# Refining a minibinder against a 3'-5' exoribonuclease

The target is a 3'-5' exoribonuclease from Pseudomonadota.

Target sequence: MINHRPRAPFKPRYFVDTEFTSFDDCQLISVAIVGEDGREFYGERSDFECALCSDFVCETVLPQLGQFPGRAMPFEALRHELRAWLAQVPTKPKPVLCFDYVGDLHLVEHLIGGPLPKGWKTENVYTRLDNQRLAAYFAEHGHEHHALHDARANCRAFI

Starting binder: VLASTQISEDLGVELQRDPEDPRRFRIVLTREGEPPIVMLLMPGSTPEEALDAYFHVVRRRAR

Predicted structure:
Amino acid sequence: MINHRPRAPFKPRYFVDTEFTSFDDCQLISVAIVGEDGREFYGERSDFECALCSDFVCETVLPQLGQFPGRAMPFEALRHELRAWLAQVPTKPKPVLCFDYVGDLHLVEHLIGGPLPKGWKTENVYTRLDNQRLAAYFAEHGHEHHALHDARANCRAFI
Amino acid sequence: VLASTQISEDLGVELQRDPEDPRRFRIVLTREGEPPIVMLLMPGSTPEEALDAYFHVVRRRAR
């Protein structure tokens, strides 16, 4: 119809969140990716060096691990799982990995041993996450500082 | 002090150069009635990377 505006193309966004030991000598503890299309990934690195964890991580992150049976695994197994999951995501239209902290992207790239697969784009969405929606997620679901819940919260909060 | 956010009346976050090694950055979290928490960043972090870590702390600790 002449008086209709074209609708914006669908652009699938995938929200990553990580938990890690500290900002100094950083090691991955857990990673999640939550897609607008309902695809999700979650895994825990079982062989991180516990001594590298900050007090905050020990108090708020570590107690929430182990809640998903079979999802704690050594680094190489987690690498294999994430590589396989990324390969299953359609690349047309191009998926966008969204992070609110560039460290999330760096930890994913380190885990998979290189850049994201061809066809992926990245976006820092820090300024596009609505704080009221984030708060509403955690008021309803709890589990702040768990990578899967934080990634789900980011997906819901994206504007 | 390179950046500062007062999250609430009793909670603040600062980005600073490390006083013992000015080539490094640190993030200092201050909560009333508690000792400060100092988070030292990796050597060689750029100012942009340090700011990114700082904003991450601000968001994650505001909740």

All structures and outcomes here are computed predictions, and none has been measured in the laboratory.

## Round 1: H56->Y

For the H56->Y variant, we'd expect plainly stronger binding than for the starting design. In the binder's helix, H56 rests against target F23 and Y101. Tyrosine keeps both and also reaches target F20, so its larger ring probably fills this aromatic patch better. Binder R59 also gains a hydrogen bond to the target's L129 backbone. This variant becomes the baseline.

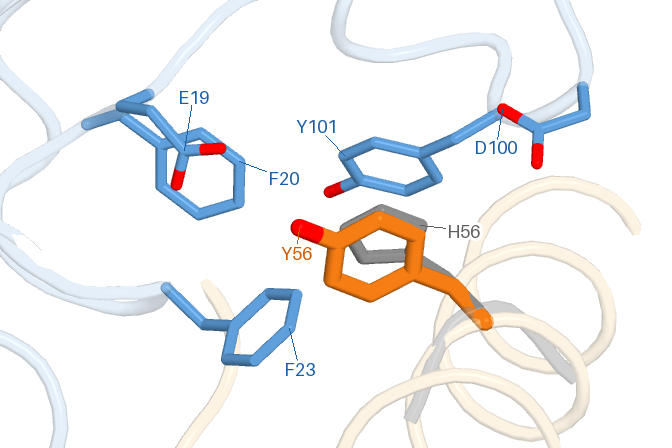
H56->Y near target F20, F23 and Y101, with the old side chain gray, the new one orange and target residues blue. In every panel, a dashed line is a polar contact in that particular model; the text goes by what most predictions agree on, which may be fewer bonds.

## Round 2: M42->F + F55->Y + R59->Q

The predicted outcome for M42->F + F55->Y + R59->Q is a large loss against the baseline. There, binder M42 meets target F23 and D24, F55 meets Y126, and R59 forms a salt bridge with D100 and several hydrogen bonds. The variant cannot be placed reliably on the target, so its contacts are unknown and no single substitution can be blamed. The baseline stays.

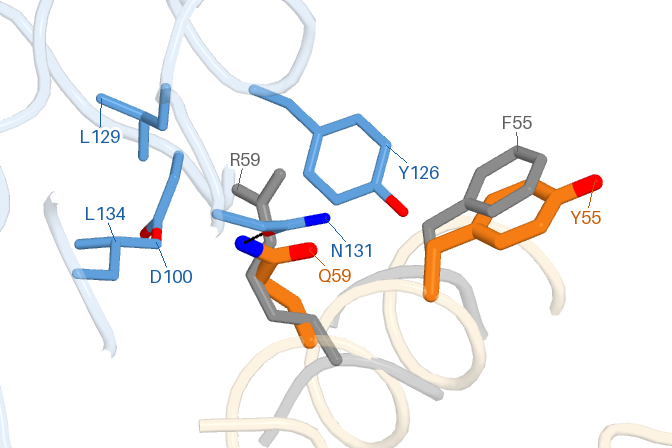
F55->Y and R59->Q with target D100, Y126, L129, N131 and L134.

## Round 3: E20->A + M42->R + F55->R

The binder receives E20->A + M42->R + F55->R, and the predicted result is a plain improvement. Loop position 20 has no lasting target contact either way. R42 keeps methionine's contacts with target F23 and D24, and R55 keeps phenylalanine's with Y126. The contacts do not explain the gain or single out a substitution. All three join the baseline.

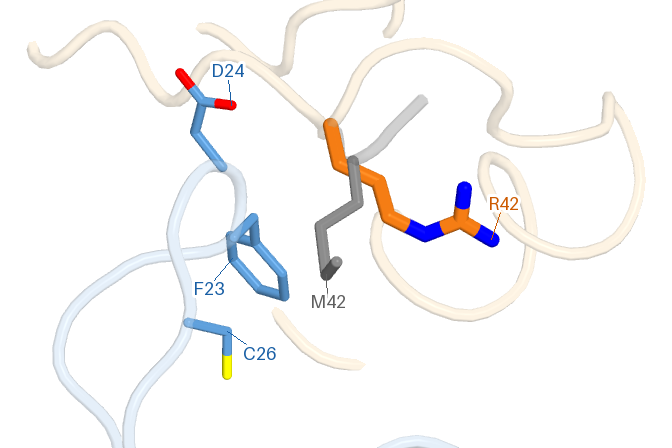
M42->R beside target F23, D24 and C26.

## Round 4: D52->L

With D52->L, we'd expect far weaker binding than the baseline's. In the binder's helix, D52 nestles against target Y101 and V102 and hydrogen-bonds to the V102 backbone. Leucine cannot accept that bond and only grazes both residues. Despite its hydrophobic neighbours, this spot seems to need a polar group. D52 is retained.

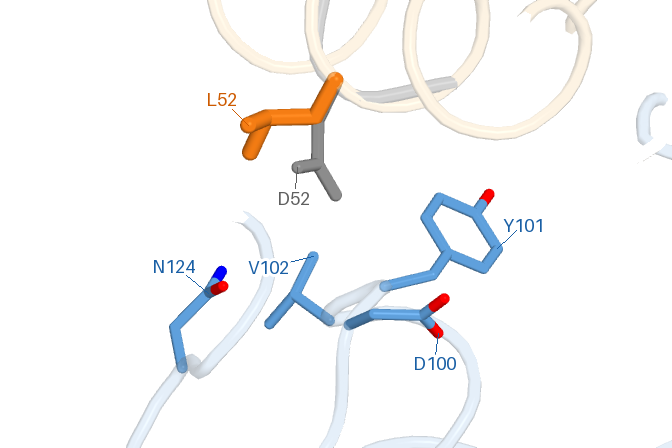
D52->L with target D100, Y101, V102 and N124.

## Round 5: R60->K

Relative to the baseline, R60->K gives a plain loss in predicted binding. The binder's helical R60 forms salt bridges with target D17, D100 and D150 and hydrogen-bonds to N154. Lysine keeps D17 and D150 but loses D100 and N154. Arginine's broad guanidinium group probably spans this acidic cluster better than a single amine can, and it stays.

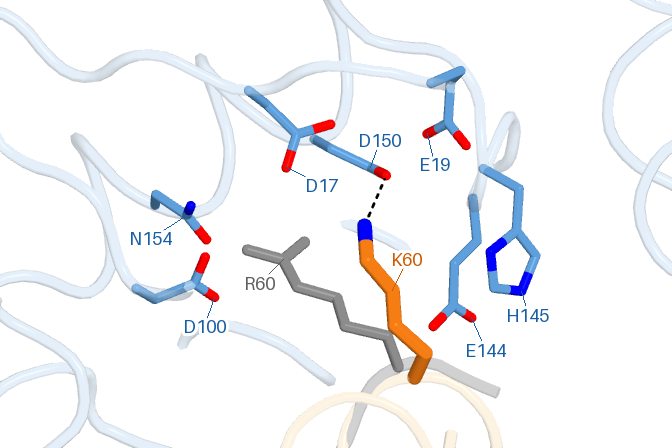
R60->K among target D17, D100, H145, D150 and N154.

## Round 6: I37->E

Next comes I37->E, and the modelled outcome is a plain improvement. On a binder strand, I37 makes no steady contact with the target, while glutamate just brushes target F56. So faint a contact does not explain the gain. E37 is carried into the baseline.

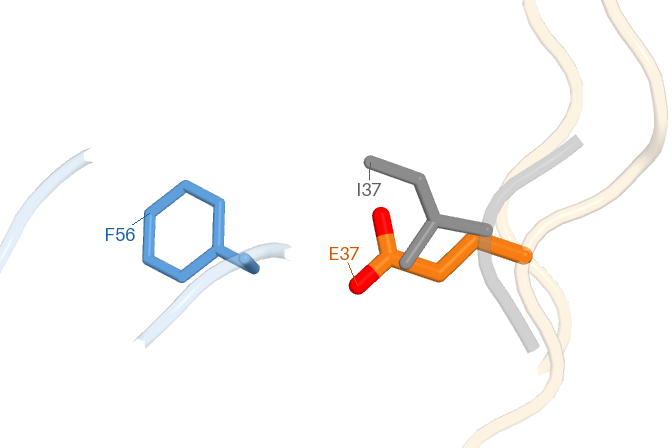
I37->E near target F56.

## Round 7: R42->A

For R42->A, we'd expect binding on par with the baseline's. In a binder loop, R42 lies against target D24 and shares a backbone hydrogen bond with F23. Alanine leaves only glancing contact with either, which suggests that the long side chain contributes little. The baseline keeps R42.

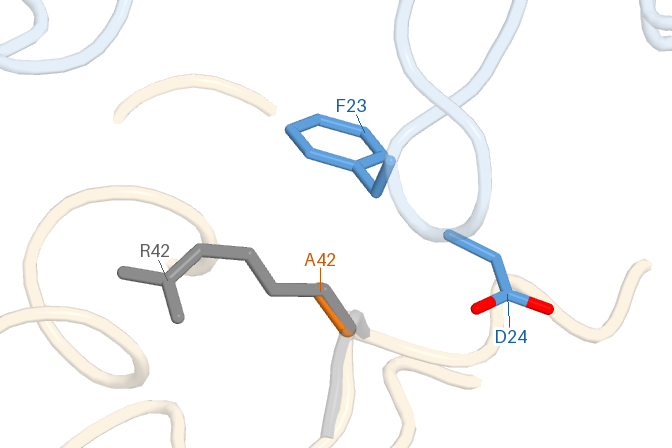
R42->A beside target F23 and D24.

## Round 8: R59->T

The computed outcome for R59->T is a plain loss against the baseline. From the binder's helix, R59 hydrogen-bonds to target N131 and the backbones of Y126 and L129, and leans on Y126 and L134. Threonine retains only the packing with Y126, and binder R55 loses its hydrogen bonds to target N124 and Y126. The shorter side chain probably lacks the necessary reach. R59 stays.

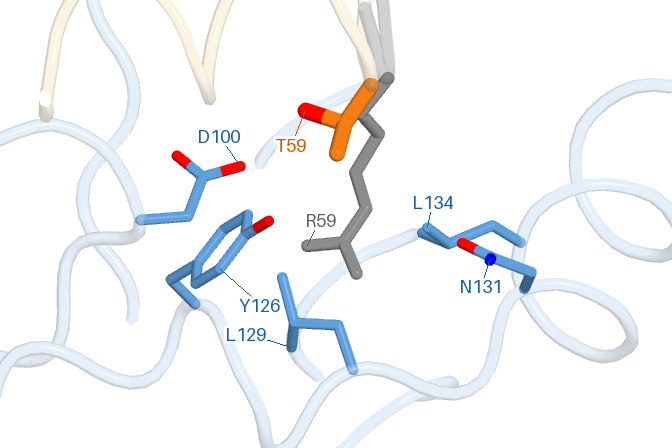
R59->T with target Y126, L129, N131 and L134.

## Round 9: P43->K + R59->I + R61->W

The binder takes P43->K + R59->I + R61->W, and predicted binding declines sharply. Position 43 still skims target D24, and W61 contacts target F56 as arginine does. I59, like threonine, touches only Y126. Binder D52 and R55 also lose their hydrogen bonds to target N124, and D52 its bond to V102. Round 8 makes position 59 a likely contributor, but the other substitutions may add to the loss. None is kept.

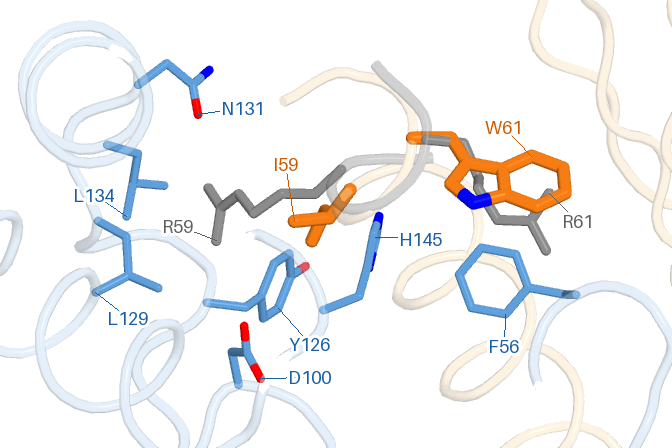
R59->I and R61->W with target F56, Y126, L129, N131 and L134.

## Round 10: R42->D

With R42->D, we'd expect binding to match the baseline's. Aspartate preserves the backbone hydrogen bond to target F23 but puts a negative charge close to target D24. That even a charge reversal is tolerated suggests this loop position cares little about its side chain. The baseline is unchanged.

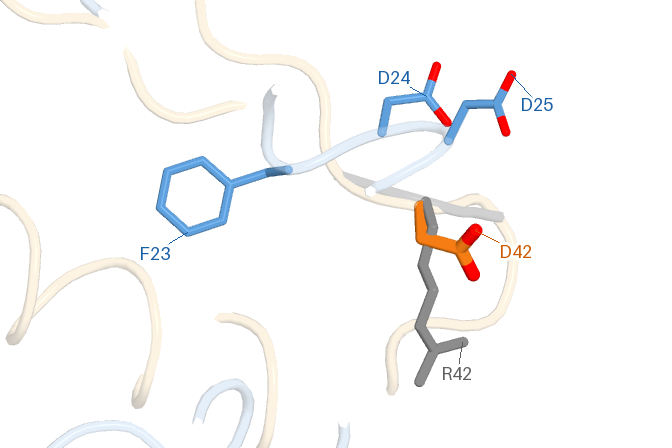
R42->D beside target F23, D24 and D25.

## Round 11: A53->L

Against the baseline, A53->L brings a large predicted loss. Both alanine and leucine contact target F23 and Y101 from the binder's helix. With leucine, however, binder Y56 loses target F23 and picks up D100, and binder D52 loses its hydrogen bond to N124. The extra bulk probably crowds a snug site and displaces its neighbours. A53 remains.

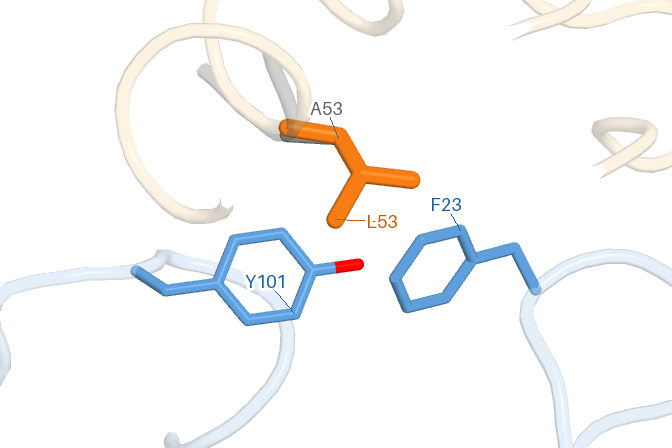
A53->L with target F23 and Y101.

## Round 12: Y56->E

The substitution is Y56->E, and the computed result is a steep decline. Glutamate keeps tyrosine's contact with target Y101 but loses F23 and brings its charge near target D17 and D100. Binder R55 and R59 also shed hydrogen bonds, though R59 gains a salt bridge with D100. Lost aromatic packing and charge repulsion are the likely causes. Y56 stays.

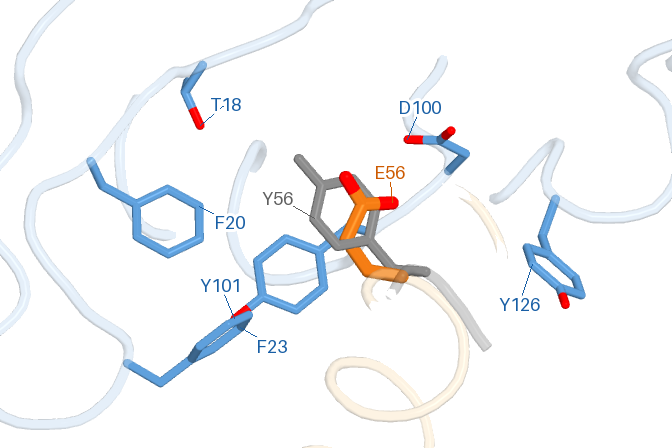
Y56->E among target F20, F23, D100 and Y101.

## Round 13: E49->D

For E49->D, we'd expect about the same binding as the baseline's. In the binder's helix, E49 grazes target H106, whereas the shorter aspartate grazes V102. Binder R63 loses its packing with target E144 at no evident cost. Position 49 appears peripheral, and E49 is retained.

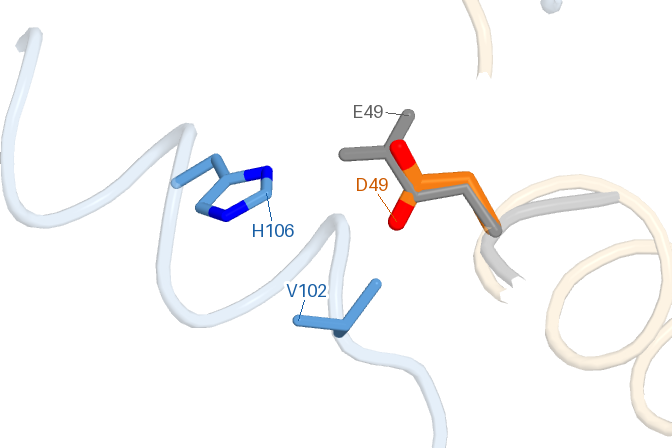
E49->D near target V102 and H106.

## Round 14: R60->E

The predicted outcome for R60->E is a large loss relative to the baseline. Glutamate contacts and hydrogen-bonds to target H145, but gives up the salt bridges with D17, D100 and D150 and sits near D150's like charge. Together with the milder loss for lysine, this suggests that both charge and shape matter here. R60 stays.

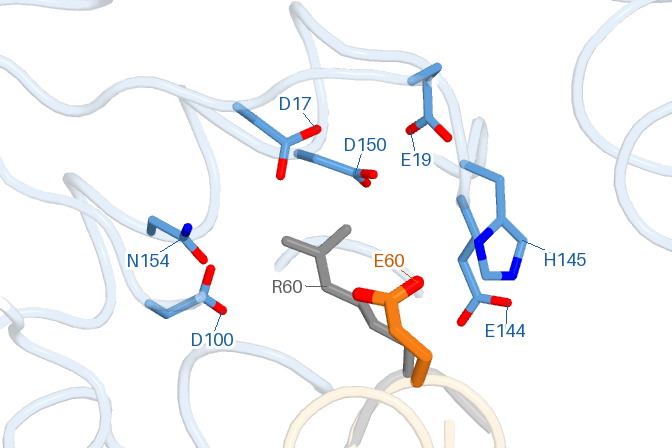
R60->E among target D17, D100, H145 and D150.

## Round 15: L40->I

The binder receives L40->I, and predicted binding is essentially unchanged. This strand residue hydrogen-bonds to target D24 backbone to backbone, which isoleucine does just as leucine does. The baseline keeps L40.

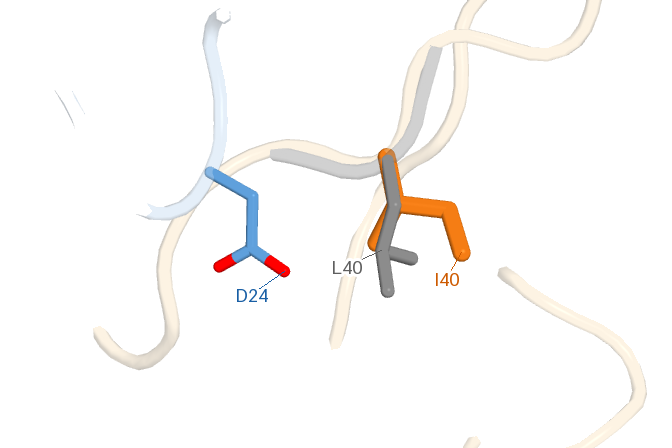
L40->I beside target D24.

## Round 16: R42->D + D52->R + R61->F

For R42->D + D52->R + R61->F, we'd expect binding far weaker than the baseline's. No trustworthy bound arrangement emerges, so the new contacts are unknown. R42->D is neutral alone, which points toward the other substitutions. D52->R is a plausible cause, since it removes the hydrogen-bond partner of target V102 and N124, but R61->F, at the contact with target F56, cannot be excluded. The baseline stands.

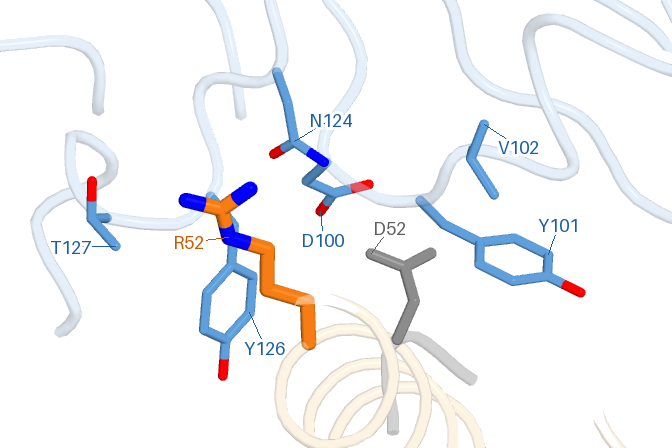
D52->R with target D100, Y101, V102 and N124.

## The resulting design

The best design is the baseline from round 6, carrying E20->A + I37->E + M42->R + F55->R + H56->Y. Its interface is modelled with confidence, and it is predicted to bind far better than the starting design.

Final binder: VLASTQISEDLGVELQRDPADPRRFRIVLTREGEPPEVMLLRPGSTPEEALDAYRYVVRRRAR

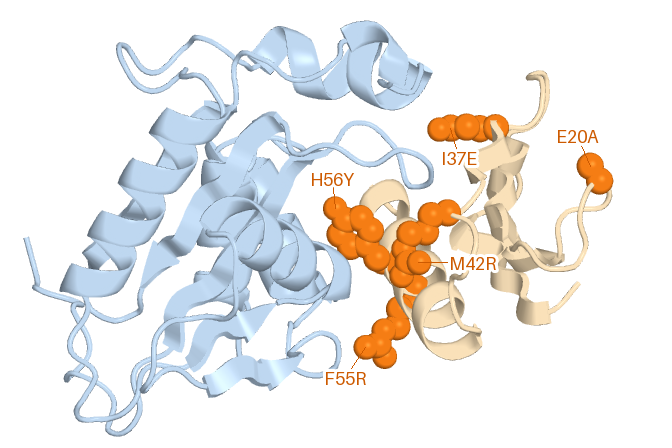
The whole final complex, with the target pale blue, the binder pale orange and the side chains that differ from the start as orange spheres.

## What this target wants

The predictions favor a binder whose helix carries most of the interface. Facing target F23 and Y101, they favor a small residue at binder position 53 and an aromatic one at 56, where tyrosine outperforms histidine. Binder M39, L41 and V57 also contact F23, though they are never varied.

Around this patch, the predictions favor specific polar partners: aspartate at binder position 52 for target V102 and N124, a long arginine at 59 for Y126, L129 and N131, and arginine at 60 for the acidic D17, D100 and D150. Binder positions 40, 42 and 49 tolerate the single substitutions tried, while the gains involving 20, 37, 42 and 55 remain unexplained.

On these predictions, avoid bulk at binder position 53, a hydrophobic replacement at 52, a short side chain at 59, and negative charge at 56 or 60.